Mutations in an antibody Fv modelled against a Pseudomonas OmpA family protein

Target, an OmpA family protein from Pseudomonas (possibly a single domain): MKFDFDKSNVKSQYMPDINNVADFMKQYPSTTTTVAGYTDSVGTDAYNLKLSQRRADAVRAALVNQGVASNRVDAVGHGKANPVATNATAEGRALNRRVEATVQAEAK

Starting Fv, with heavy (H:) and light (L:) chains each numbered sequentially: VH: QVQLKESGPGLVAPSQSLSITCTVSGFSLTSSLVSWIRQPPGKGLEWLGVIFKLGQTIYNSAFLSRLSISKDNSKSQVFLKMNSLQTDDTAIYYCVRDLSSGRDVWGAGTTVTVSS VL: DVLMTQTPLSLPVSLGDQASISCRSSQSLVHSDGNTFLEWYLQKPGQSPQLLIYKVSNRYSGVPDRFSGSGSGTDFTLKINRVEAEDLGLYYCFQDSHPHSTFGGGTKLEIK

Computed backbone of the complex, before any changes:
């Protein structure tokens, strides 16, 4: 899921992805998810840490609003850590401005 | 119910270090941020810093060289350490639950007096 | 760092008056489309501060609708439609839009 530069709102084009994750988690009630927010490298570490947390919180709120119990969704901002593309190009930076959701089943 | 409780030394001599423990209940430190705010006697509120879920911190730049915030998630505790205290560090110190919708639950605060 | 200037420093009122408190920031608090992390807090005598308004105009849970927030960019206002005795105390604006979060200097709402 991607974000515009310096923004944390969930775009309407990603609501199908959120709905699919929420439906899966409702079908499998022992699952949890960690929502990890990320930025590109533009700006200070402190600025990016706050922005990435806001991105993760926005996706968490959307999942909870779709009926996932709030205690099953964790939202964590990582700032500019773990780039998936080069920060040297605008295209690479756009790919880094993202949220990743990892759905986990209960161990055992 | 969500609660935060500060526990500090009360009286500290100048040039010494301050250590305050914030014990939280009713929420997990893995699910919320915690900020530290202080209020000198008869003065306004001063933001000190915040600790994020993974332990990253942002500090007020005026305190960056002498302030440390840490936590132990398993003990539900957040720690404030401030070195090189001066008399103008006398204040009530608060730990606060920090959400994107604001600082919604505050501890009662602990008074720290820096005096010879 | 972002300087937050509140006016007035002291606001004497009679119960039932309207009250208006201004907060001005030295830099824009807008960094994303529609998100401005400007908050208002009340500290009643002898108590910890309590959240009133977040994101400029949203009342926190349990806050009476006589409190309203407005503004944009660098200029923000808290209004109290009809002041009650329980509203007396110190009011602070706060910004969380920049990495170093900052409080305003405070406004004391008190009886004439």
């Amino acid at each position: 899921m991607k974000f515009d530069f310096d923004k944390s709102n969930v775009k309407s084009q990603y609501m199908p992805d959120i709905n699919n994750v929420a439906d899966f988690m409702k079908q499998y009630p022992s699952t949890t998810t960690t929502v990890a927010g990320y930025t590109d490298s533009v700006g200070t570490d402190a600025y990016n840490l706050k922005l990435s947390q806001r991105r993760a919180d926005a996706v968490r709120a959307a999942l909870v609003n779709q009926g996932v119990a709030s205690n099953r969704v964790d939202a964590v901002g990582h700032g500019k850590a773990n780039p998936v593309a080069t920060n040297a190009t605008a295209e690479g930076r756009a790919l880094n401005r993202r949220v990743e959701a990892t759905v986990q089943a209960e161990a055992k | 119910q969500v609660q935060l409780k500060e526990s500090g030394p009360g009286l500290v001599a100048p040039s010494q270090s301050l250590s305050i423990t914030c014990t939280v209940s009713g929420f997990s430190l893995t699910s919320s941020l915690v900020s530290w705010i202080r209020q000198p006697p008869g003065k306004g509120l001063e933001w000190l810093g915040v600790i994020f879920k993974l332990g990253q911190t942002i500090y007020n730049s005026a305190f960056l060289s002498r302030l440390s915030i840490s936590k132990d998630n398993s003990k539900s505790q957040v720690f404030l350490k401030m070195n090189s205290l001066q008399t103008d560090d006398t204040a009530i110190y608060y730990c606060v639950r920090d959400l994107s919708s604001g600082r919604d639950v505050w501890g009662a605060g602990t008074t720290v007096t820096v005096s010879s | 760092d972002v300087l937050m200037t509140q006016t007035p420093l002291s606001l004497p009122v009679s119960l039932g008056d309207q009250a208006s408190i201004s907060c001005r920031s030295s830099q824009s608090l807008v960094h994303s489309d529609g998100n401005t992390f400007l908050e208002w807090y009340l500290q009643k005598p002898g108590q910890s501060p309590q959240l009133l308004i977040y994101k400029v105009s949203n009342r926190y849970s349990g806050v009476p609708d006589r409190f309203s927030g407005s503004g944009s960019g660098t200029d923000f206002t808290l209004k109290i439609n009809r002041v009650e005795a329980e509203d007396l105390g110190l009011y602070y604006c706060f910004q969380d839009s920049h990495p170093h979060s900052t409080f305003g200097g405070g406004t004391k709402l008190e009886i004439k």

All structures and binding outcomes described here came from computation, and none was measured experimentally.

In round 1, H:Leu54Phe produced much looser predicted binding than the starting design, which served as the template. H:Leu54, in CDR-H2, had packed against Val76 on a target strand. The variant could not be placed reliably, which may mean that a rigid aromatic ring fitted this site poorly.

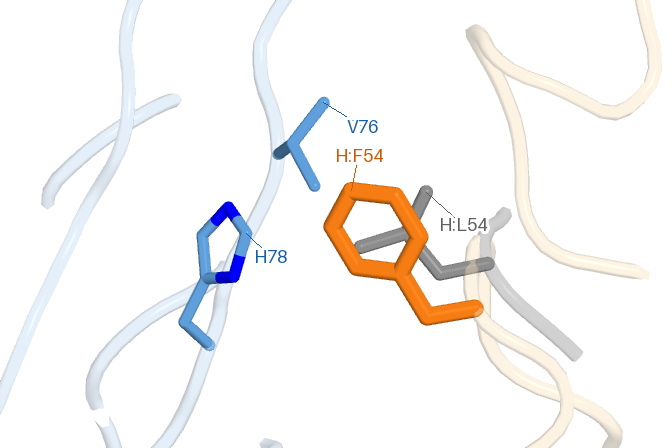
H:Leu54Phe beside target Val76 and His78, with the old side chain in gray, the new one in orange and target residues in blue. In every panel, a dashed line is a polar contact in that particular model; the text follows the consensus of the predictions, so the two can differ.

Round 2 examined L:Ser32Ile, which was predicted to do essentially nothing to binding. This CDR-L1 serine had only grazed target Asp6 and Lys7, whereas isoleucine packed against Asp6 and made a backbone hydrogen bond to Lys7. The closer contact brought no evident benefit, and serine was retained.

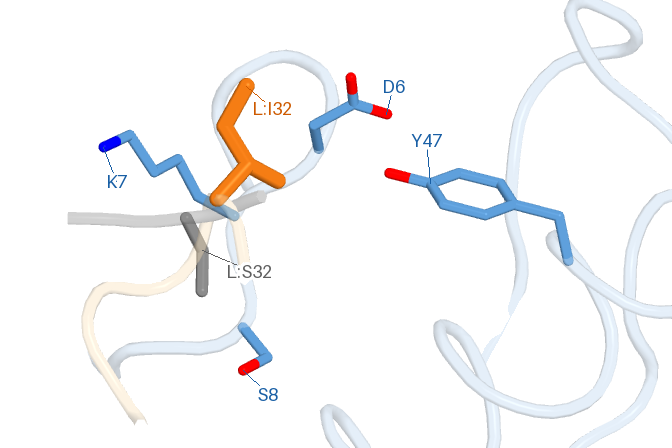
L:Ser32Ile with target Asp6, Lys7, Ser8 and Tyr47.

The predicted effect of L:Phe37Tyr, in round 3, was that binding became neither stronger nor weaker. Either ring at this CDR-L1 position lay against target Arg54, and nearby L:Asp33 gained a backbone hydrogen bond to target Asn9. The added hydroxyl appeared tolerated but unnecessary, and was not kept.

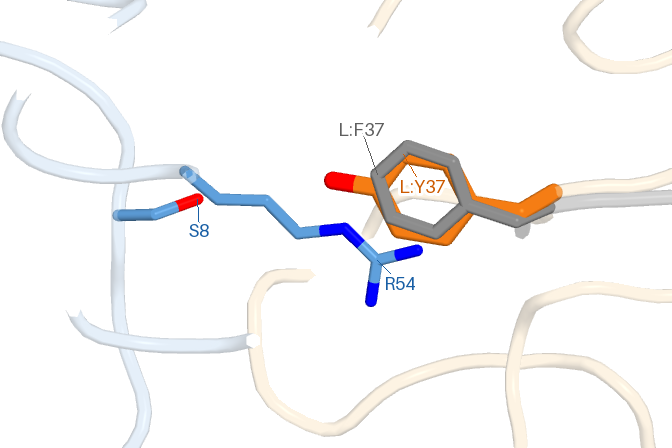
L:Phe37Tyr with target Ser8 and Arg54.

The H:Ile58Lys variant of round 4 was expected to bind far more weakly than the template. H:Ile58, in CDR-H2, had rested on Ala46 and Lys50 of a target helix, and the variant gave no dependable model of the complex. Lysine plausibly sacrificed nonpolar packing while bringing a like charge close to target Lys50.

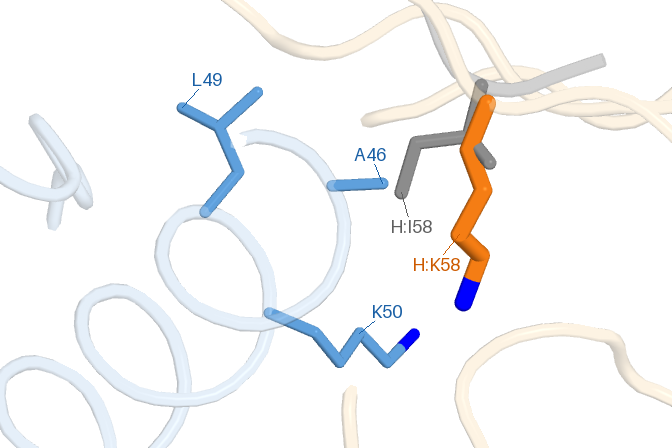
H:Ile58Lys with target Ala46, Leu49 and Lys50.

Predicted binding after L:His31Arg, in round 5, was reduced. The CDR-L1 histidine had made only glancing contact with target Asp6 and Tyr47, and the variant's placement was uncertain. Such faint contacts explained little, although a long cationic side chain may have been unwelcome near target Arg54. The starting design remained the template.

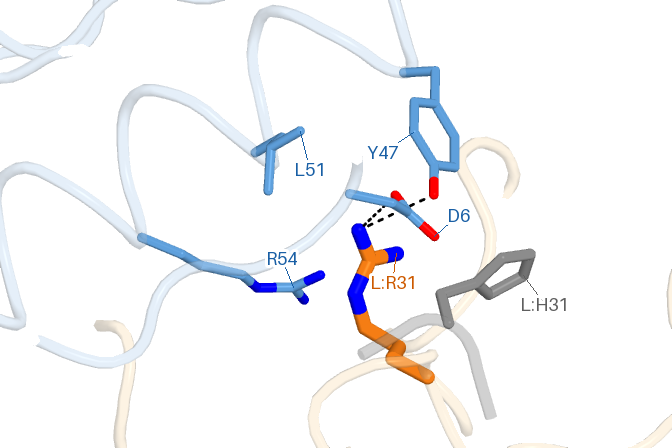
L:His31Arg with target Asp6, Tyr47, Leu51 and Arg54.

Round 6 concerned L:Asp33Leu, and modelled binding improved. The CDR-L1 aspartate had packed against target Lys7, whereas leucine settled on Leu51 and Arg54 of the target helix. A nonpolar side chain probably suited the surface formed by Leu51 and the aliphatic stem of Arg54. This variant became the template.

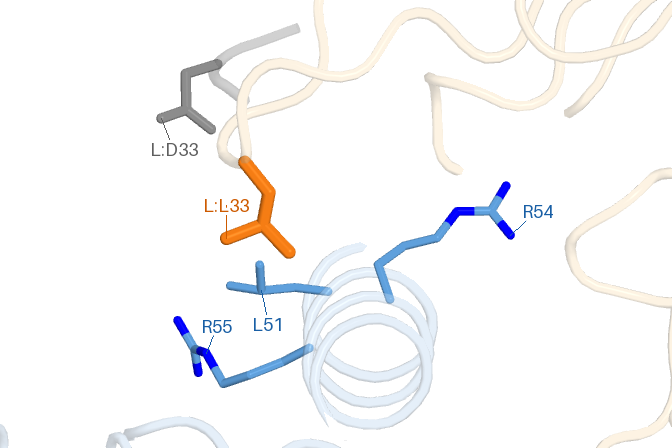
L:Asp33Leu with target Leu51, Arg54 and Arg55, the old binder being superposed on the new pose.

In round 7, H:Leu54Asp gave far looser predicted binding than the new template, in which the leucine contacted both Val76 and His78 of the target. No reliable arrangement emerged with aspartate. Like phenylalanine, it failed to stand in for leucine, suggesting that the site required nonpolar character as well as a suitable shape.

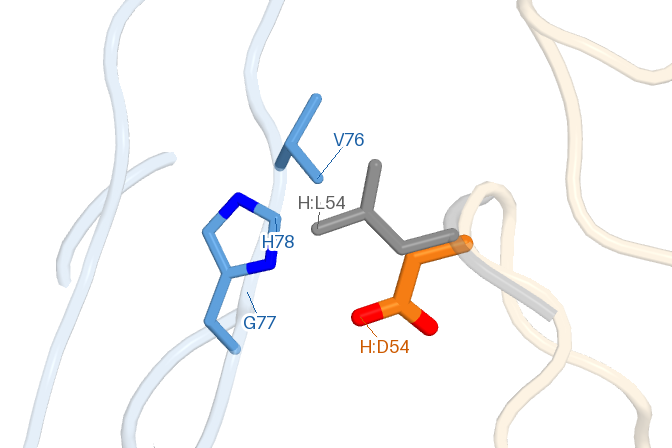
H:Leu54Asp with target Val76, Gly77 and His78.

Round 8 tested L:Asp96Tyr, for which the prediction was a sharp reduction in binding. This CDR-L3 aspartate had formed salt bridges with target Lys50 and Arg54, plus a backbone hydrogen bond to Arg54. The variant could not be positioned with confidence. A bulky, neutral tyrosine cannot pair with these two positive charges, which probably accounted for the loss.

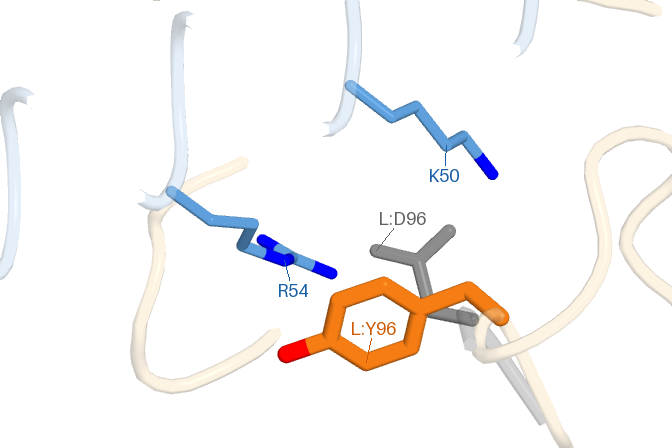
L:Asp96Tyr with target Lys50 and Arg54, the variant being superposed on the earlier design's pose.

The predicted effect of H:Ile58Tyr, in round 9, was much weaker binding. Isoleucine had packed against target Ala46, Leu49 and Lys50, but tyrosine kept only Ala46. H:Phe52 also lost its packing on target Gln53, H:Lys53 its salt bridge to target Asp74, and L:His98 its backbone hydrogen bond to target Lys50. In exchange, H:Lys53 packed on Gln53, H:Asp98 formed a salt bridge with Lys50, and H:Ser100 hydrogen-bonded to target Asp57. The large ring seemed to have shifted the interface at a cost these gains could not offset, and the template was unchanged.

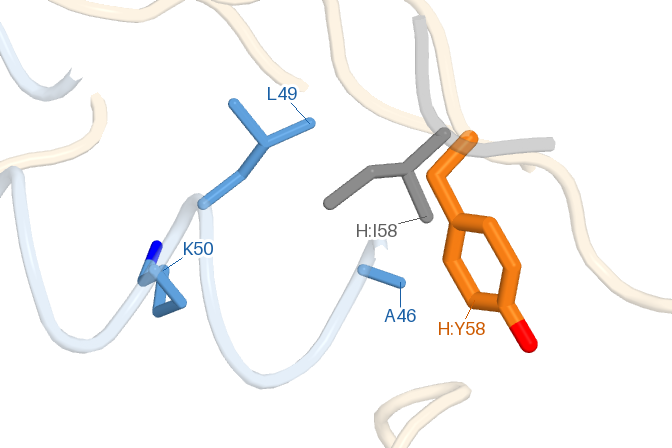
H:Ile58Tyr with target Ala46, Leu49 and Lys50.

Round 10 revisited L:Phe37Tyr, now alongside L:Leu33, and the variant was expected to bind about as tightly as the template. Both rings again packed against target Arg54, consistent with the hydroxyl contributing little. Phenylalanine stayed.

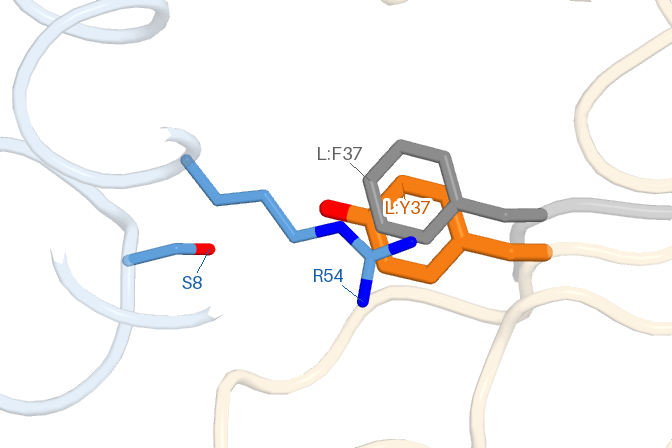
L:Phe37Tyr with target Ser8 and Arg54.

Computed binding after L:Ser32Asn, in round 11, was essentially unchanged. Serine had brushed target Tyr47, while asparagine lay at the fringe of target Asp6, Ser8, Leu51 and Arg54 without engaging any firmly. Together with the isoleucine result, this suggested a permissive edge position. The mutation was not adopted.

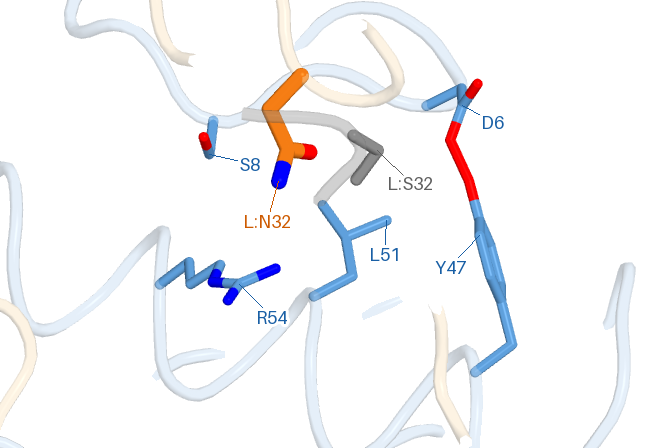
L:Ser32Asn with target Asp6, Ser8, Tyr47, Leu51 and Arg54.

Round 12 concerned L:Pro99Asp, and predicted binding held level. The CDR-L3 proline had packed against target Ala46 and Tyr47 and made a backbone hydrogen bond to target Lys50. Aspartate kept that bond and the Ala46 contact, but exchanged Tyr47 packing for a hydrogen bond to target Thr44, while H:Phe52 lost its packing on target Gln53. Gains and losses apparently cancelled, and proline remained in the template.

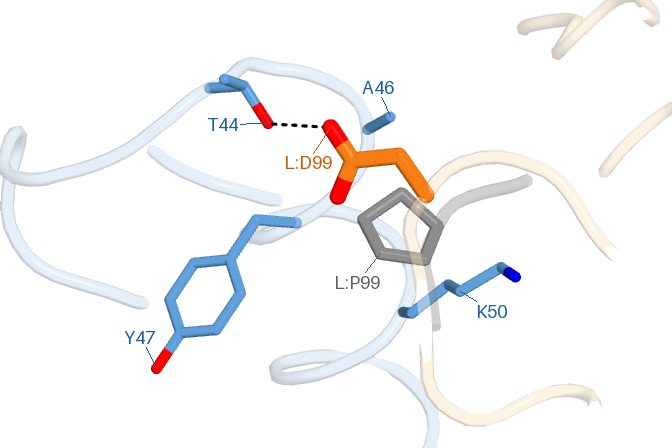
L:Pro99Asp with target Thr44, Ala46, Tyr47 and Lys50.

In round 13, H:Leu54Phe, this time in the presence of L:Leu33, produced much looser predicted binding than the template. The leucine had packed on target Val76 and His78, and its replacement once more left the complex without a trustworthy model. The repeat supported a poor fit for the ring, and leucine was retained.

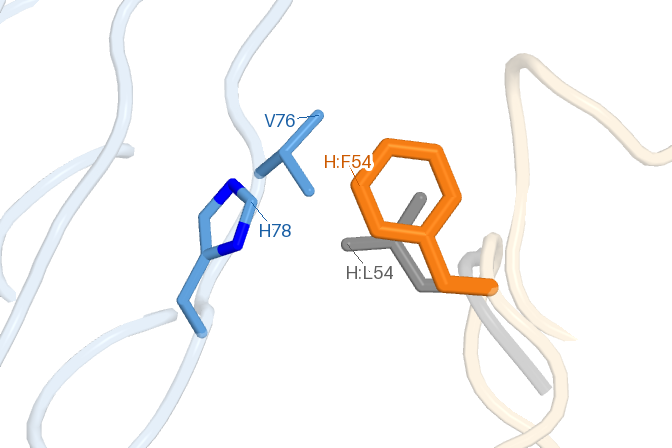
H:Leu54Phe with target Val76 and His78, the variant being superposed on the earlier design's pose.

Round 14 examined L:His31Asp, which was predicted to enhance binding. Histidine had grazed target Leu51 and Arg54, aspartate grazed only Arg54, and H:Ile58 lost its packing on target Lys50. These contacts did not explain the gain. A longer-range attraction to the basic face of the target helix was plausible, and would also fit the unfavorable prediction for arginine here. L:Asp31 joined L:Leu33 in the template.

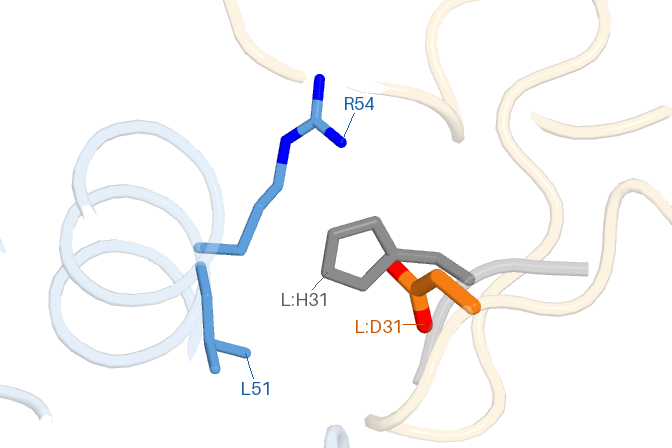
L:His31Asp with target Leu51 and Arg54.

The expected effect of L:Pro99Val, in round 15, was stronger binding. Valine preserved proline's packing on target Ala46 and Tyr47 and its backbone hydrogen bond to target Lys50. Elsewhere, L:Asp96 gained a backbone hydrogen bond to Lys50, and L:Ser32 lost a hydrogen bond to Tyr47. Removing the proline ring may have let CDR-L3 settle around Lys50 while keeping the Tyr47 packing that aspartate had given up. The mutation was carried forward.

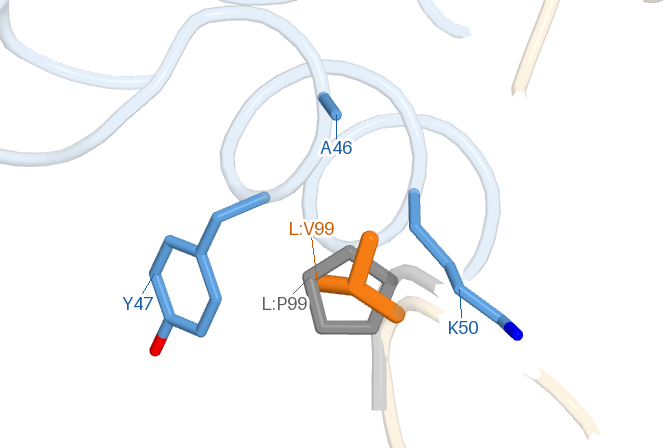
L:Pro99Val with target Ala46, Tyr47 and Lys50.

The best design overall carried L:His31Asp + L:Asp33Leu + L:Pro99Val. It had a confidently modelled interface and was predicted to bind far better than the starting Fv.

Final Fv: VH: QVQLKESGPGLVAPSQSLSITCTVSGFSLTSSLVSWIRQPPGKGLEWLGVIFKLGQTIYNSAFLSRLSISKDNSKSQVFLKMNSLQTDDTAIYYCVRDLSSGRDVWGAGTTVTVSS VL: DVLMTQTPLSLPVSLGDQASISCRSSQSLVDSLGNTFLEWYLQKPGQSPQLLIYKVSNRYSGVPDRFSGSGSGTDFTLKINRVEAEDLGLYYCFQDSHVHSTFGGGTKLEIK

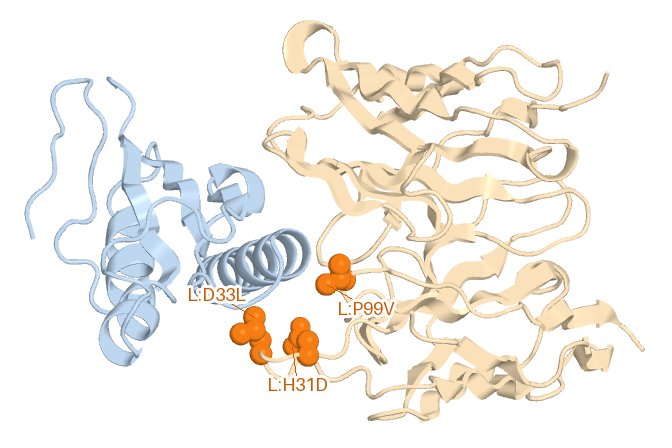
The whole final complex, with the target in pale blue, the binder in pale orange and side chains differing from the start as orange spheres.

Taken together, the predictions favored a binder centered on the target helix bearing Lys50 and Arg54. L:Asp96 supplied a small acidic side chain that paired with both, supported by hydrogen bonds to Lys50 from L:Ser101 and the backbones of L:His98 and L:Val99. An acid was also preferred at L:31, and an aromatic ring at L:37 lay against Arg54. Medium-sized aliphatic side chains suited the surrounding surfaces: L:Leu33 on target Leu51, Arg54 and Arg55, L:Val99 on Ala46 and Tyr47, H:Ile58 on Ala46 and Leu49, and H:Leu54 on Val76 and His78. The packing of H:Phe52 along the helix and the salt bridge from H:Lys53 to target Asp74 were present in the final model, but neither residue was mutated.

L:32 tolerated both replacements tried, and L:37 accepted tyrosine, without predicted gain. The predictions argued against aromatic or charged substitutes at H:54 and H:58, positive charge at L:31, and exchanging the L:96 carboxylate for a bulky neutral ring.